Antibody Fv variants against an Apilactobacillus ABM domain-containing protein

The target was an ABM domain-containing protein from Apilactobacillus: MENQISMTFGSNQILNKIRKQHPDVKLSLFKNGDDQYQIVDFSGNHNIFKNPITFNVLKNHNFTEKFEFVNYSYFNLSEDDQKIFDASIEKMDNDAELDNMISFVILKETVNRKRTVLMTTWHDYFDFNNWKKRNDFLNLAEMSLNYKRA

The starting Fv, with its heavy chain (HC) and light chain (LC) each numbered sequentially: VH: QVQLQQSGPRLVRPSQTLSLTCAISGDSITTSDVQWSWIRQSPSRGLEWLGRTKLQSWQVDDYAVSVKSRITVNPDTSRNQFTLQLNSVTPEDTALYYCARLRGIVENQFGYFDYWGQGTLVTVSS VL: QSALTQPASVSGSPGQSITISCTGTSSDVEGLEGVSWYQQHPDKAPKVLLYEVSKRPSGVSSRFSGSKSGNTASLTISGLQAEDQADYHCSSRKLPFIWVFGGGTKLTVL

Backbone model:
């Protein structure tokens, strides 16, 4: 995983057209539960997308593209909540048991630097949901997005 | 032409659940390049986006932080409609409630609310 | 406090141009590139006037125009008419799939 990742959203048809137009870049396609699609370049920012969301990678814990489910949790933290978040991340980083989590990555939007995004990758929703129930700090998230590999 | 028709009670007592329904004609609740939302309006807060439908149980709820612990927005695909449930209401939940369609979100475009229901004034009082 | 700030009221005379502002913080919204504007007459639902700062949906008069500079978006109504008397709301995307509105501006046509 490079120092930046980029993504955009769209219809299946439009995003697959983008993928075909850029065969030299590995672009990964995902969908949410409303059949809305996301395409991601985990290898950087190649200026492929018209309306990208671009993230700086602040922390990478064993990222691999070998996953079927991903959660993005968005945090806009007060100073006190930031301490809770940081302690939770440090525990995860030092914990040999991640409750079937494949990897996690901490992201920061390049445009809006106030928010931190925790990206977690999983084999399926069930593993994510079991972990979420045991991790109260996720209740501090302002928003979460769930995607399955398309 | 797309039309959104709202229904539901107009008076709800504190601590009860507010429930509203939005029926869609001229479009499908399963249309993938739009979103179906609830928005409320009060003199003190103006327009306030509350949340949107999710079609799958594994999709995370997209709700406004102010109501996140109390709100559920559910699709009913067989009736082409969606509902708002707001639990444990207080007088501060008194508002004019709208359902609305969000369009123009292809390629991470920013979108806009192009069709709105007629509005339902809900009063929360003893 | 709303992430988008609008003046509470503005006024103008028929035939004049008026401008309504919508100001956000750079840390709370996506730079106002996606600002949309809604007109709301009394006892009616809002109706979209502009989206993506300056784009007009079909059927919206060219008297309505939009611009932005820095963290402030503006709706301009030229050739002000009596029927323009209404509430005006700006909206922007705060996060993917999360939306916010300004506090609204009451336009009075004198």
């Amino acid at each position: 995983m490079e120092n930046q990742i980029s993504m955009t959203f769209g219809s299946n048809q439009i995003l697959n057209k983008i993928r075909k137009q850029h065969p030299d870049v590995k672009l990964s396609l995902f969908k949410n539960g409303d059949d809305q699609y996301q395409i991601v370049d985990f290898s950087g920012n190649h200026n492929i997308f018209k309306n990208p969301i671009t993230f700086n990678v602040l922390k990478n814990h064993n990222f691999t593209e070998k996953f079927e489910f991903v959660n993005y949790s968005y945090f806009n933290l007060s100073e006190d909540d930031q301490k809770i978040f940081d302690a939770s991340i440090e525990k995860m980083d030092n914990d040999a048991e991640l409750d079937n989590m494949i990897s996690f990555v901490i992201l920061k939007e390049t445009v809006n630097r106030k928010r931190t995004v925790l990206m977690t990758t999983w084999h399926d929703y069930f593993d994510f949901n079991n972990w979420k129930k045991r991790n109260d700090f996720l209740n501090l998230a302002e928003m979460s997005l769930n995607y399955k590999r398309a | 032409q797309v039309q959104l028709q709202q229904s539901g009670p107009r008076l709800v007592r504190p601590s009860q659940t507010l429930s509203l329904t939005c029926a869609i004609s001229g479009d499908s609740i399963t249309t993938s390049d739009v979103q179906w939302s609830w928005i409320r309006q009060s003199p003190s807060r103006g327009l306030e986006w509350l949340g949107r439908t999710k079609l799958q149980s594994w999709q995370v709820d997209d709700y406004a932080v102010s109501v996140k612990s109390r709100i559920t927005v559910n699709p009913d695909t067989s009736r082409n409609q969606f509902t708002l449930q707001l639990n444990s209401v207080t007088p501060e939940d008194t508002a004019l409630y709208y359902c609305a369609r969000l369009r123009g979100i292809v390629e991470n475009q920013f979108g806009y609310f192009d069709y709105w229901g007629q509005g339902t004034l809900v009063t929360v009082s003893s | 406090q709303s992430a988008l700030t609008q003046p509470a009221s503005v006024s103008g005379s028929p035939g004049q141009s008026i401008t309504i502002s919508c100001t956000g913080t750079s840390s709370d919204v996506e730079g106002l590139e996606g600002v949309s504007w809604y007109q709301q007459h009394p006892d009616k639902a809002p109706k979209v006037l502009l989206y993506e700062v300056s784009k007009r949906p079909s059927g919206v008069s060219s008297r309505f125009s939009g611009s932005k500079s820095g963290n402030t978006a503006s709706l301009t109504i030229s050739g002000l008419q009596a029927e323009d008397q209404a509430d005006y709301h700006c909206s922007s995307r705060k996060l993917p799939f999360i939306w916010v509105f300004g506090g609204g501006t009451k336009l009075t046509v004198l």

All structures and outcomes below were computed with a structural model and remain plausible but unmeasured predictions.

The first step combined tyrosine in place of HC Ser32, in CDR-H1, with tryptophan in place of LC Lys94, in CDR-L3, and computed binding went down. The serine had grazed target Asp34, Asp35 and Gln36, while the lysine had formed a salt bridge with target Glu142 near Arg115. The variant could not be placed reliably, and neither mutation could be blamed alone.

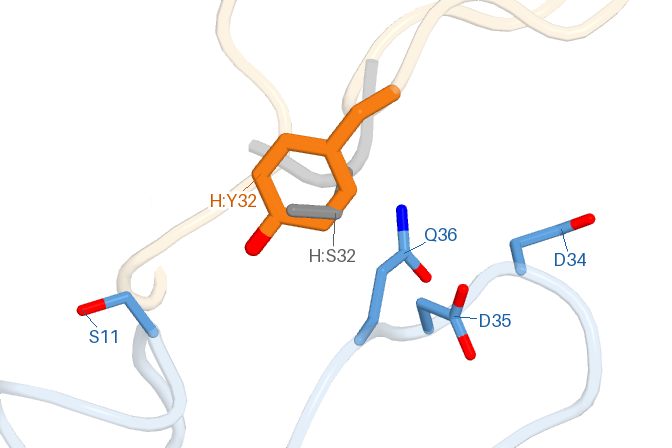
Tyrosine (orange) in place of HC Ser32 (gray), with target Ser11, Asp34, Asp35 and Gln36 (blue). Dashes in these pictures mark polar contacts in a single prediction; some don't hold up in repeat predictions, and the text doesn't count them.

With glutamine in place of LC Phe97, in CDR-L3, the Fv was predicted to bind worse. The ring had rested against target Phe9 and Leu145. Glutamine's position was uncertain, but a polar amide probably suited that hydrophobic patch poorly.

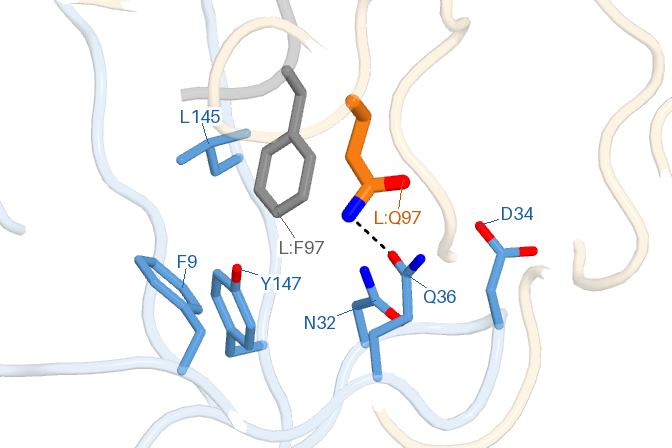
Glutamine in place of LC Phe97, with target Phe9, Leu145 and Tyr147.

Lysine in place of HC Ser32 left computed binding about the same. It reached target Asp35 for a salt bridge that serine could not make, but CDR-H3 lost backbone hydrogen bonds to target Thr8 and Phe9, possibly cancelling the benefit.

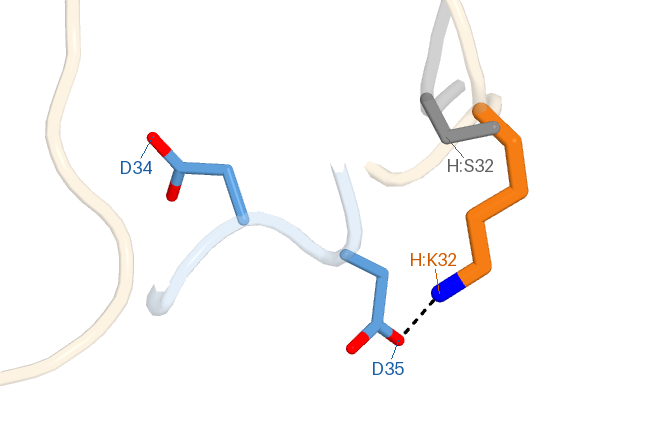
Lysine in place of HC Ser32, with target Asp34 and Asp35.

Isoleucine in place of LC Leu95, in CDR-L3, lowered computed binding. Leucine had nestled among target Tyr74, Arg115, Glu142 and Met143, and the variant had no dependable arrangement. Since both residues are hydrophobic and equal in size, the branching of the side chain may have mattered.

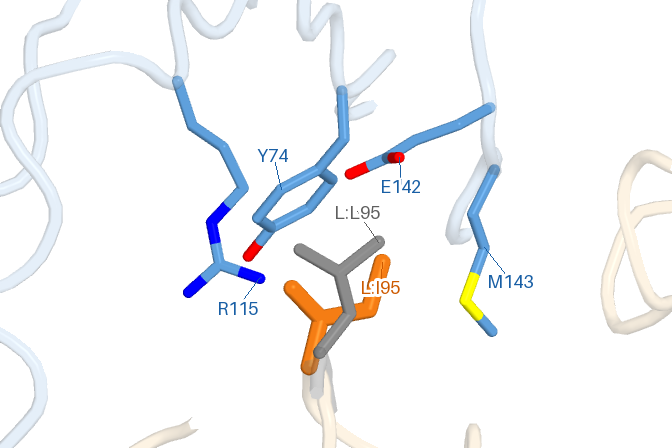
Isoleucine in place of LC Leu95, with target Tyr74, Arg115, Glu142 and Met143.

Asparagine in place of LC Val29, in CDR-L1, made little difference to computed binding. Both residues only brushed target Asn112, the asparagine also Arg113, which suggested a peripheral position. LC Ser27 lost its contact with target Lys114, while LC Glu30 no longer lay near the like charge of target Glu109.

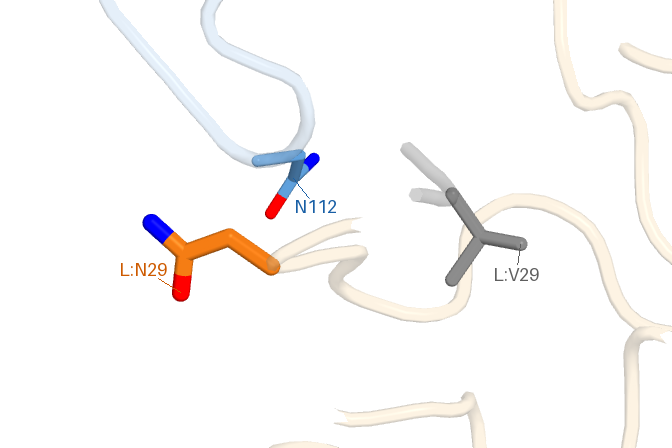
Asparagine in place of LC Val29, with target Asn112 and the old binder overlaid on the new pose.

Tyrosine in place of HC Thr53, in CDR-H2, together with isoleucine in place of HC Asn108, in CDR-H3, kept computed binding roughly level. The tyrosine lost threonine's faint contact with target Asp34. The isoleucine still lay against target Phe9 but lacked asparagine's wider packing and its hydrogen bonds to Phe9 and Asn51. Neither mutation was kept.

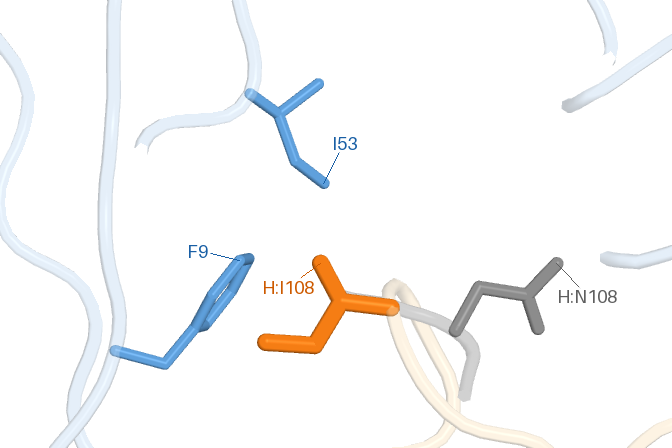
Isoleucine in place of HC Asn108, with target Phe9 and Ile53 and the old binder overlaid on the new pose.

Serine in place of HC Glu107, in CDR-H3, gave a variant predicted to bind worse. Glutamate had leaned on target Ile14 and hydrogen-bonded through its backbone to Thr8, Phe9 and Asn51. The model could not position the variant with confidence, though serine may have been too short to support that arrangement.

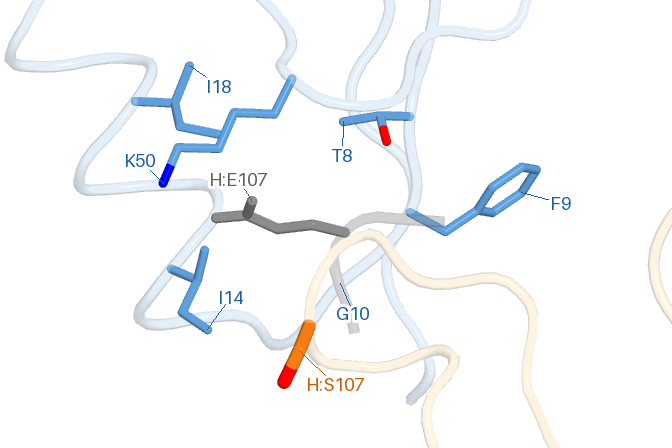
Serine in place of HC Glu107, overlaid on the earlier pose, with target Thr8, Phe9 and Ile14.

With arginine in place of LC Phe97, computed binding went down and the bound arrangement was unclear. Like glutamine, this charged side chain seemed a poor substitute for a nonpolar ring beside target Phe9 and Leu145. The starting design was still the running best.

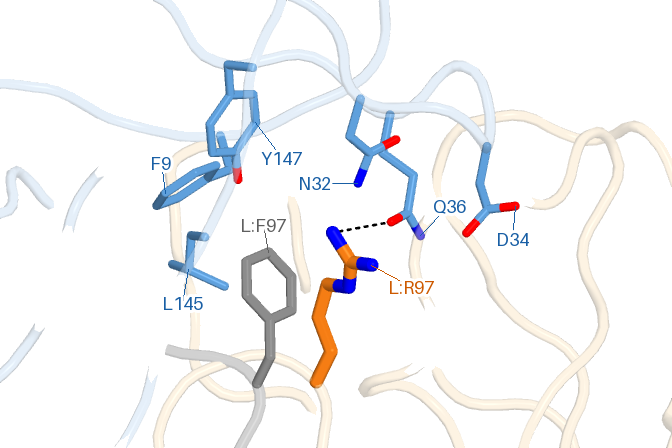
Arginine in place of LC Phe97, with target Phe9, Leu145 and Tyr147.

Tyrosine in place of LC Lys94 raised computed binding and became part of the running best. Lysine had paired with target Glu142 at the cost of sitting near the positive Arg115. Tyrosine packed against and hydrogen-bonded to Glu142, while its backbone bonded to Arg115. Relieving repulsion while still engaging Glu142 probably helped, despite some lost CDR-H3 contacts with target Thr8 and Phe9.

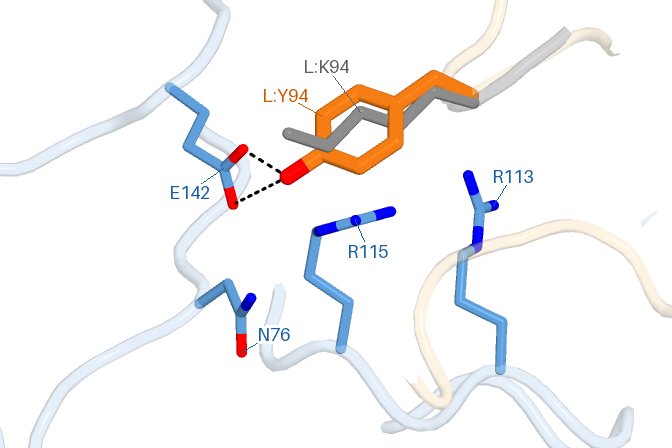
Tyrosine in place of LC Lys94, with target Arg115 and Glu142.

Aspartate in place of HC Glu107 brought computed binding down. It kept the charge and the contact with target Ile14, but its backbone no longer bonded to Asn51, and neighbouring HC Asn108 lost hydrogen bonds to target Phe9 and Asn51. Taken with the serine result, this suggested that glutamate's length helped seat the loop.

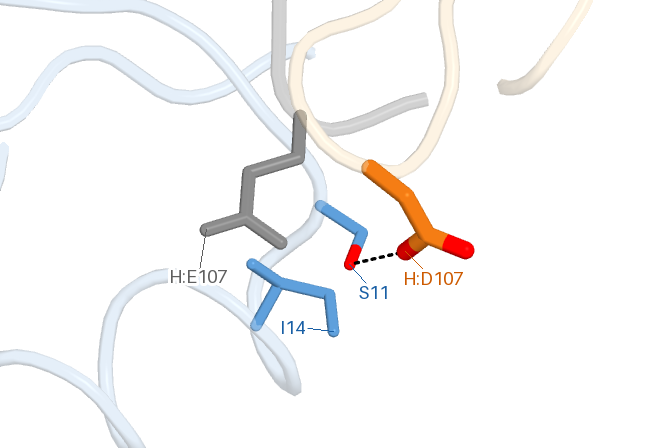
Aspartate in place of HC Glu107, with target Ser11 and Ile14 and the old binder overlaid on the new pose.

With glycine in place of HC Val60, in CDR-H2, the Fv was predicted to bind far better, and the mutation was carried forward. Valine had pressed against target Ser144, Leu145 and Asn146, whereas glycine hardly touched that strand. Reduced contact does not itself explain the gain; perhaps removing bulk or freeing the backbone let the loop settle more comfortably.

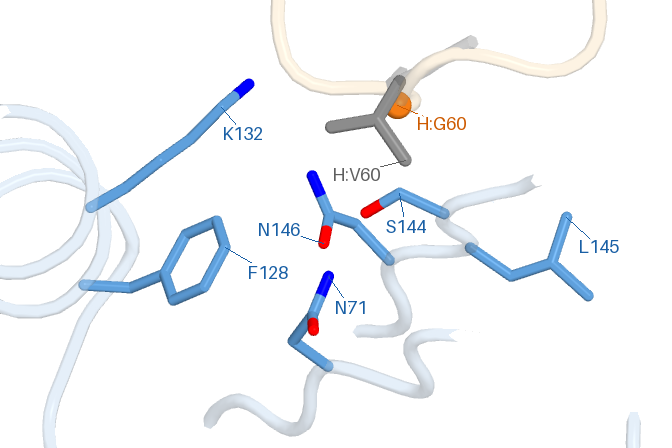
Glycine in place of HC Val60, with target Ser144, Leu145 and Asn146.

The next step put leucine in place of HC Gly104 and phenylalanine in place of HC Gln109, both in CDR-H3, and computed binding went up. The glycine had made no lasting contact, and the glutamine had only skimmed target Asn51. Leucine now met target Gln36, and phenylalanine covered Phe9, Gly10 and Gln36, while CDR-H1 gained backbone hydrogen bonds to Gln36. The added packing plausibly helped, and both mutations joined the running best.

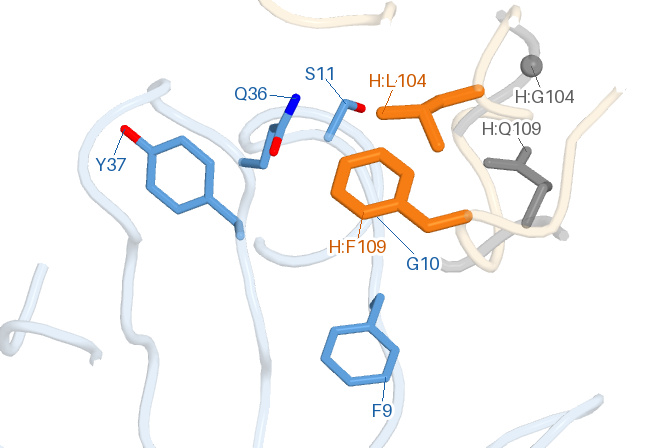
Leucine in place of HC Gly104 and phenylalanine in place of HC Gln109, with target Phe9, Gly10 and Gln36 and the old binder overlaid on the new pose.

Leucine in place of HC Arg52, in CDR-H2, sent computed binding sharply down. The salt bridge to target Asp34 disappeared, and leucine found no steady partner. HC Asp62 now lay near Asp34, so an attraction had apparently given way to repulsion. CDR-H1 also lost hydrogen bonds to target Gln36.

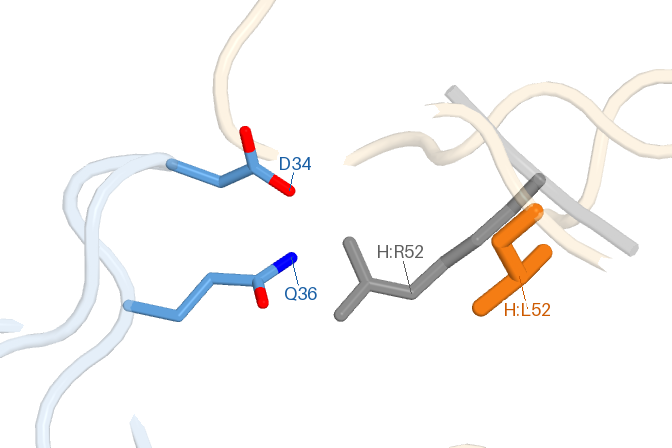
Leucine in place of HC Arg52, with target Asp34 and Gln36.

With glycine in place of HC Phe109, the Fv was predicted to bind about as well, and the running best kept phenylalanine. The ring's packing was exchanged for a backbone hydrogen bond to target Phe9. The ring thus appeared dispensable, hinting that HC Leu104 mattered more in the earlier pair, although glycine may have compensated in its own way.

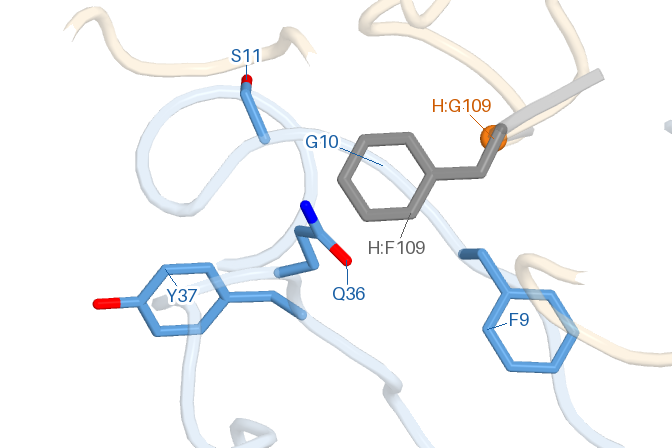
Glycine in place of HC Phe109, with target Phe9, Gly10 and Gln36.

Glutamate in place of HC Asp61, in CDR-H2, left computed binding essentially unchanged and was not kept. Both residues held target Ser144 through their backbone, which likely made side-chain length unimportant.

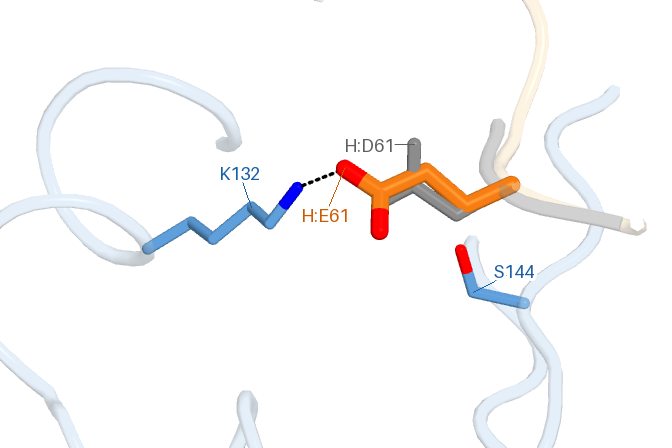
Glutamate in place of HC Asp61, with target Lys132 and Ser144.

Alanine in place of LC Pro96, in CDR-L3, produced a variant predicted to bind far worse. Proline had fitted against target Phe9, Tyr74 and Leu145, whereas alanine scarcely reached Phe9 and Leu145. The ring probably both filled this hydrophobic patch and stiffened the loop.

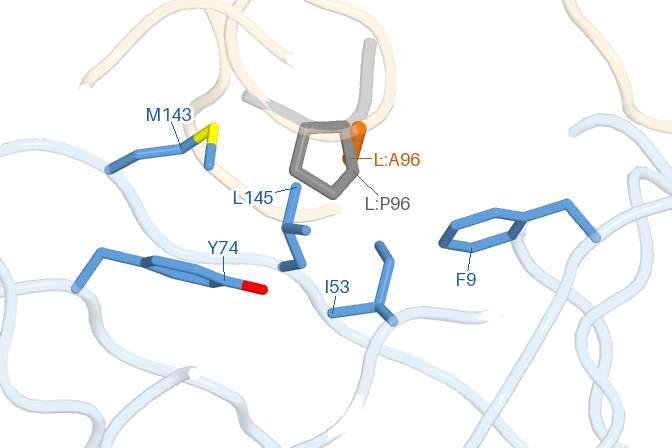
Alanine in place of LC Pro96, with target Phe9, Tyr74 and Leu145.

With phenylalanine in place of LC Arg93, in CDR-L3, computed binding fell steeply. Arginine had made only glancing contact with target Phe9 and Ile53, and phenylalanine made none consistently, too small a change to explain the result. The effect may have been indirect, since HC Val106 lost its hold on target Ser11 and HC Ser32 its bond to target Gln36.

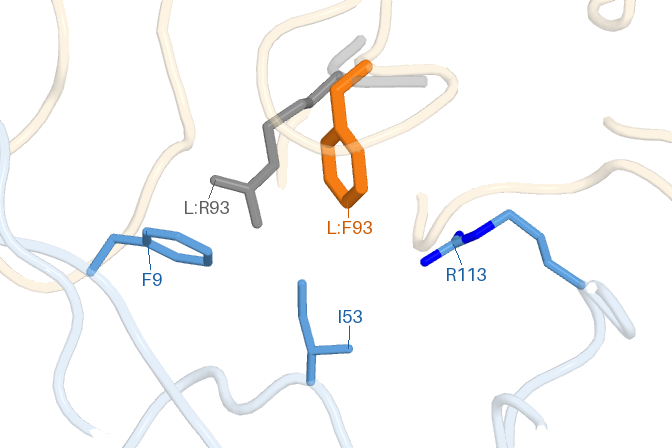
Phenylalanine in place of LC Arg93, with target Phe9, Ile53 and Arg113.

The best design overall carried LC Tyr94 and HC Gly60, Leu104 and Phe109, and was predicted to bind far better than the start, with a confidently modelled interface: VH: QVQLQQSGPRLVRPSQTLSLTCAISGDSITTSDVQWSWIRQSPSRGLEWLGRTKLQSWQGDDYAVSVKSRITVNPDTSRNQFTLQLNSVTPEDTALYYCARLRLIVENFFGYFDYWGQGTLVTVSS VL: QSALTQPASVSGSPGQSITISCTGTSSDVEGLEGVSWYQQHPDKAPKVLLYEVSKRPSGVSSRFSGSKSGNTASLTISGLQAEDQADYHCSSRYLPFIWVFGGGTKLTVL

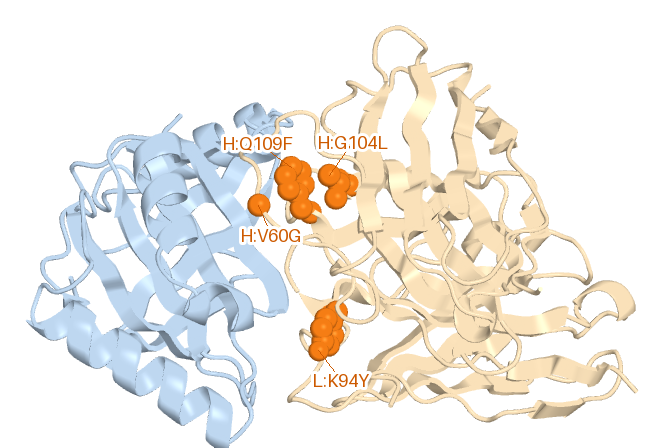
The final complex, with the target pale blue, the binder pale orange and side chains that differ from the start as orange spheres.

Against this target, the predictions favored a closely fitted, nonpolar CDR-L3, with LC Leu95, Pro96 and Phe97 covering target Phe9, Tyr74, Met143 and Leu145. Beside these, they preferred neutral LC Tyr94 near target Arg115 and Glu142, and retention of LC Arg93. In the heavy chain, they favored positive HC Arg52 opposite target Asp34, minimal bulk at HC Gly60, the full length of HC Glu107, and probably hydrophobic HC Leu104 against target Gln36. HC Trp58 also packed broadly but was never varied.

The changes to avoid, by these predictions, were polar or charged replacements for LC Phe97, altered branching at LC Leu95, smaller residues at LC Pro96 or HC Glu107, and hydrophobic replacements for HC Arg52 or LC Arg93.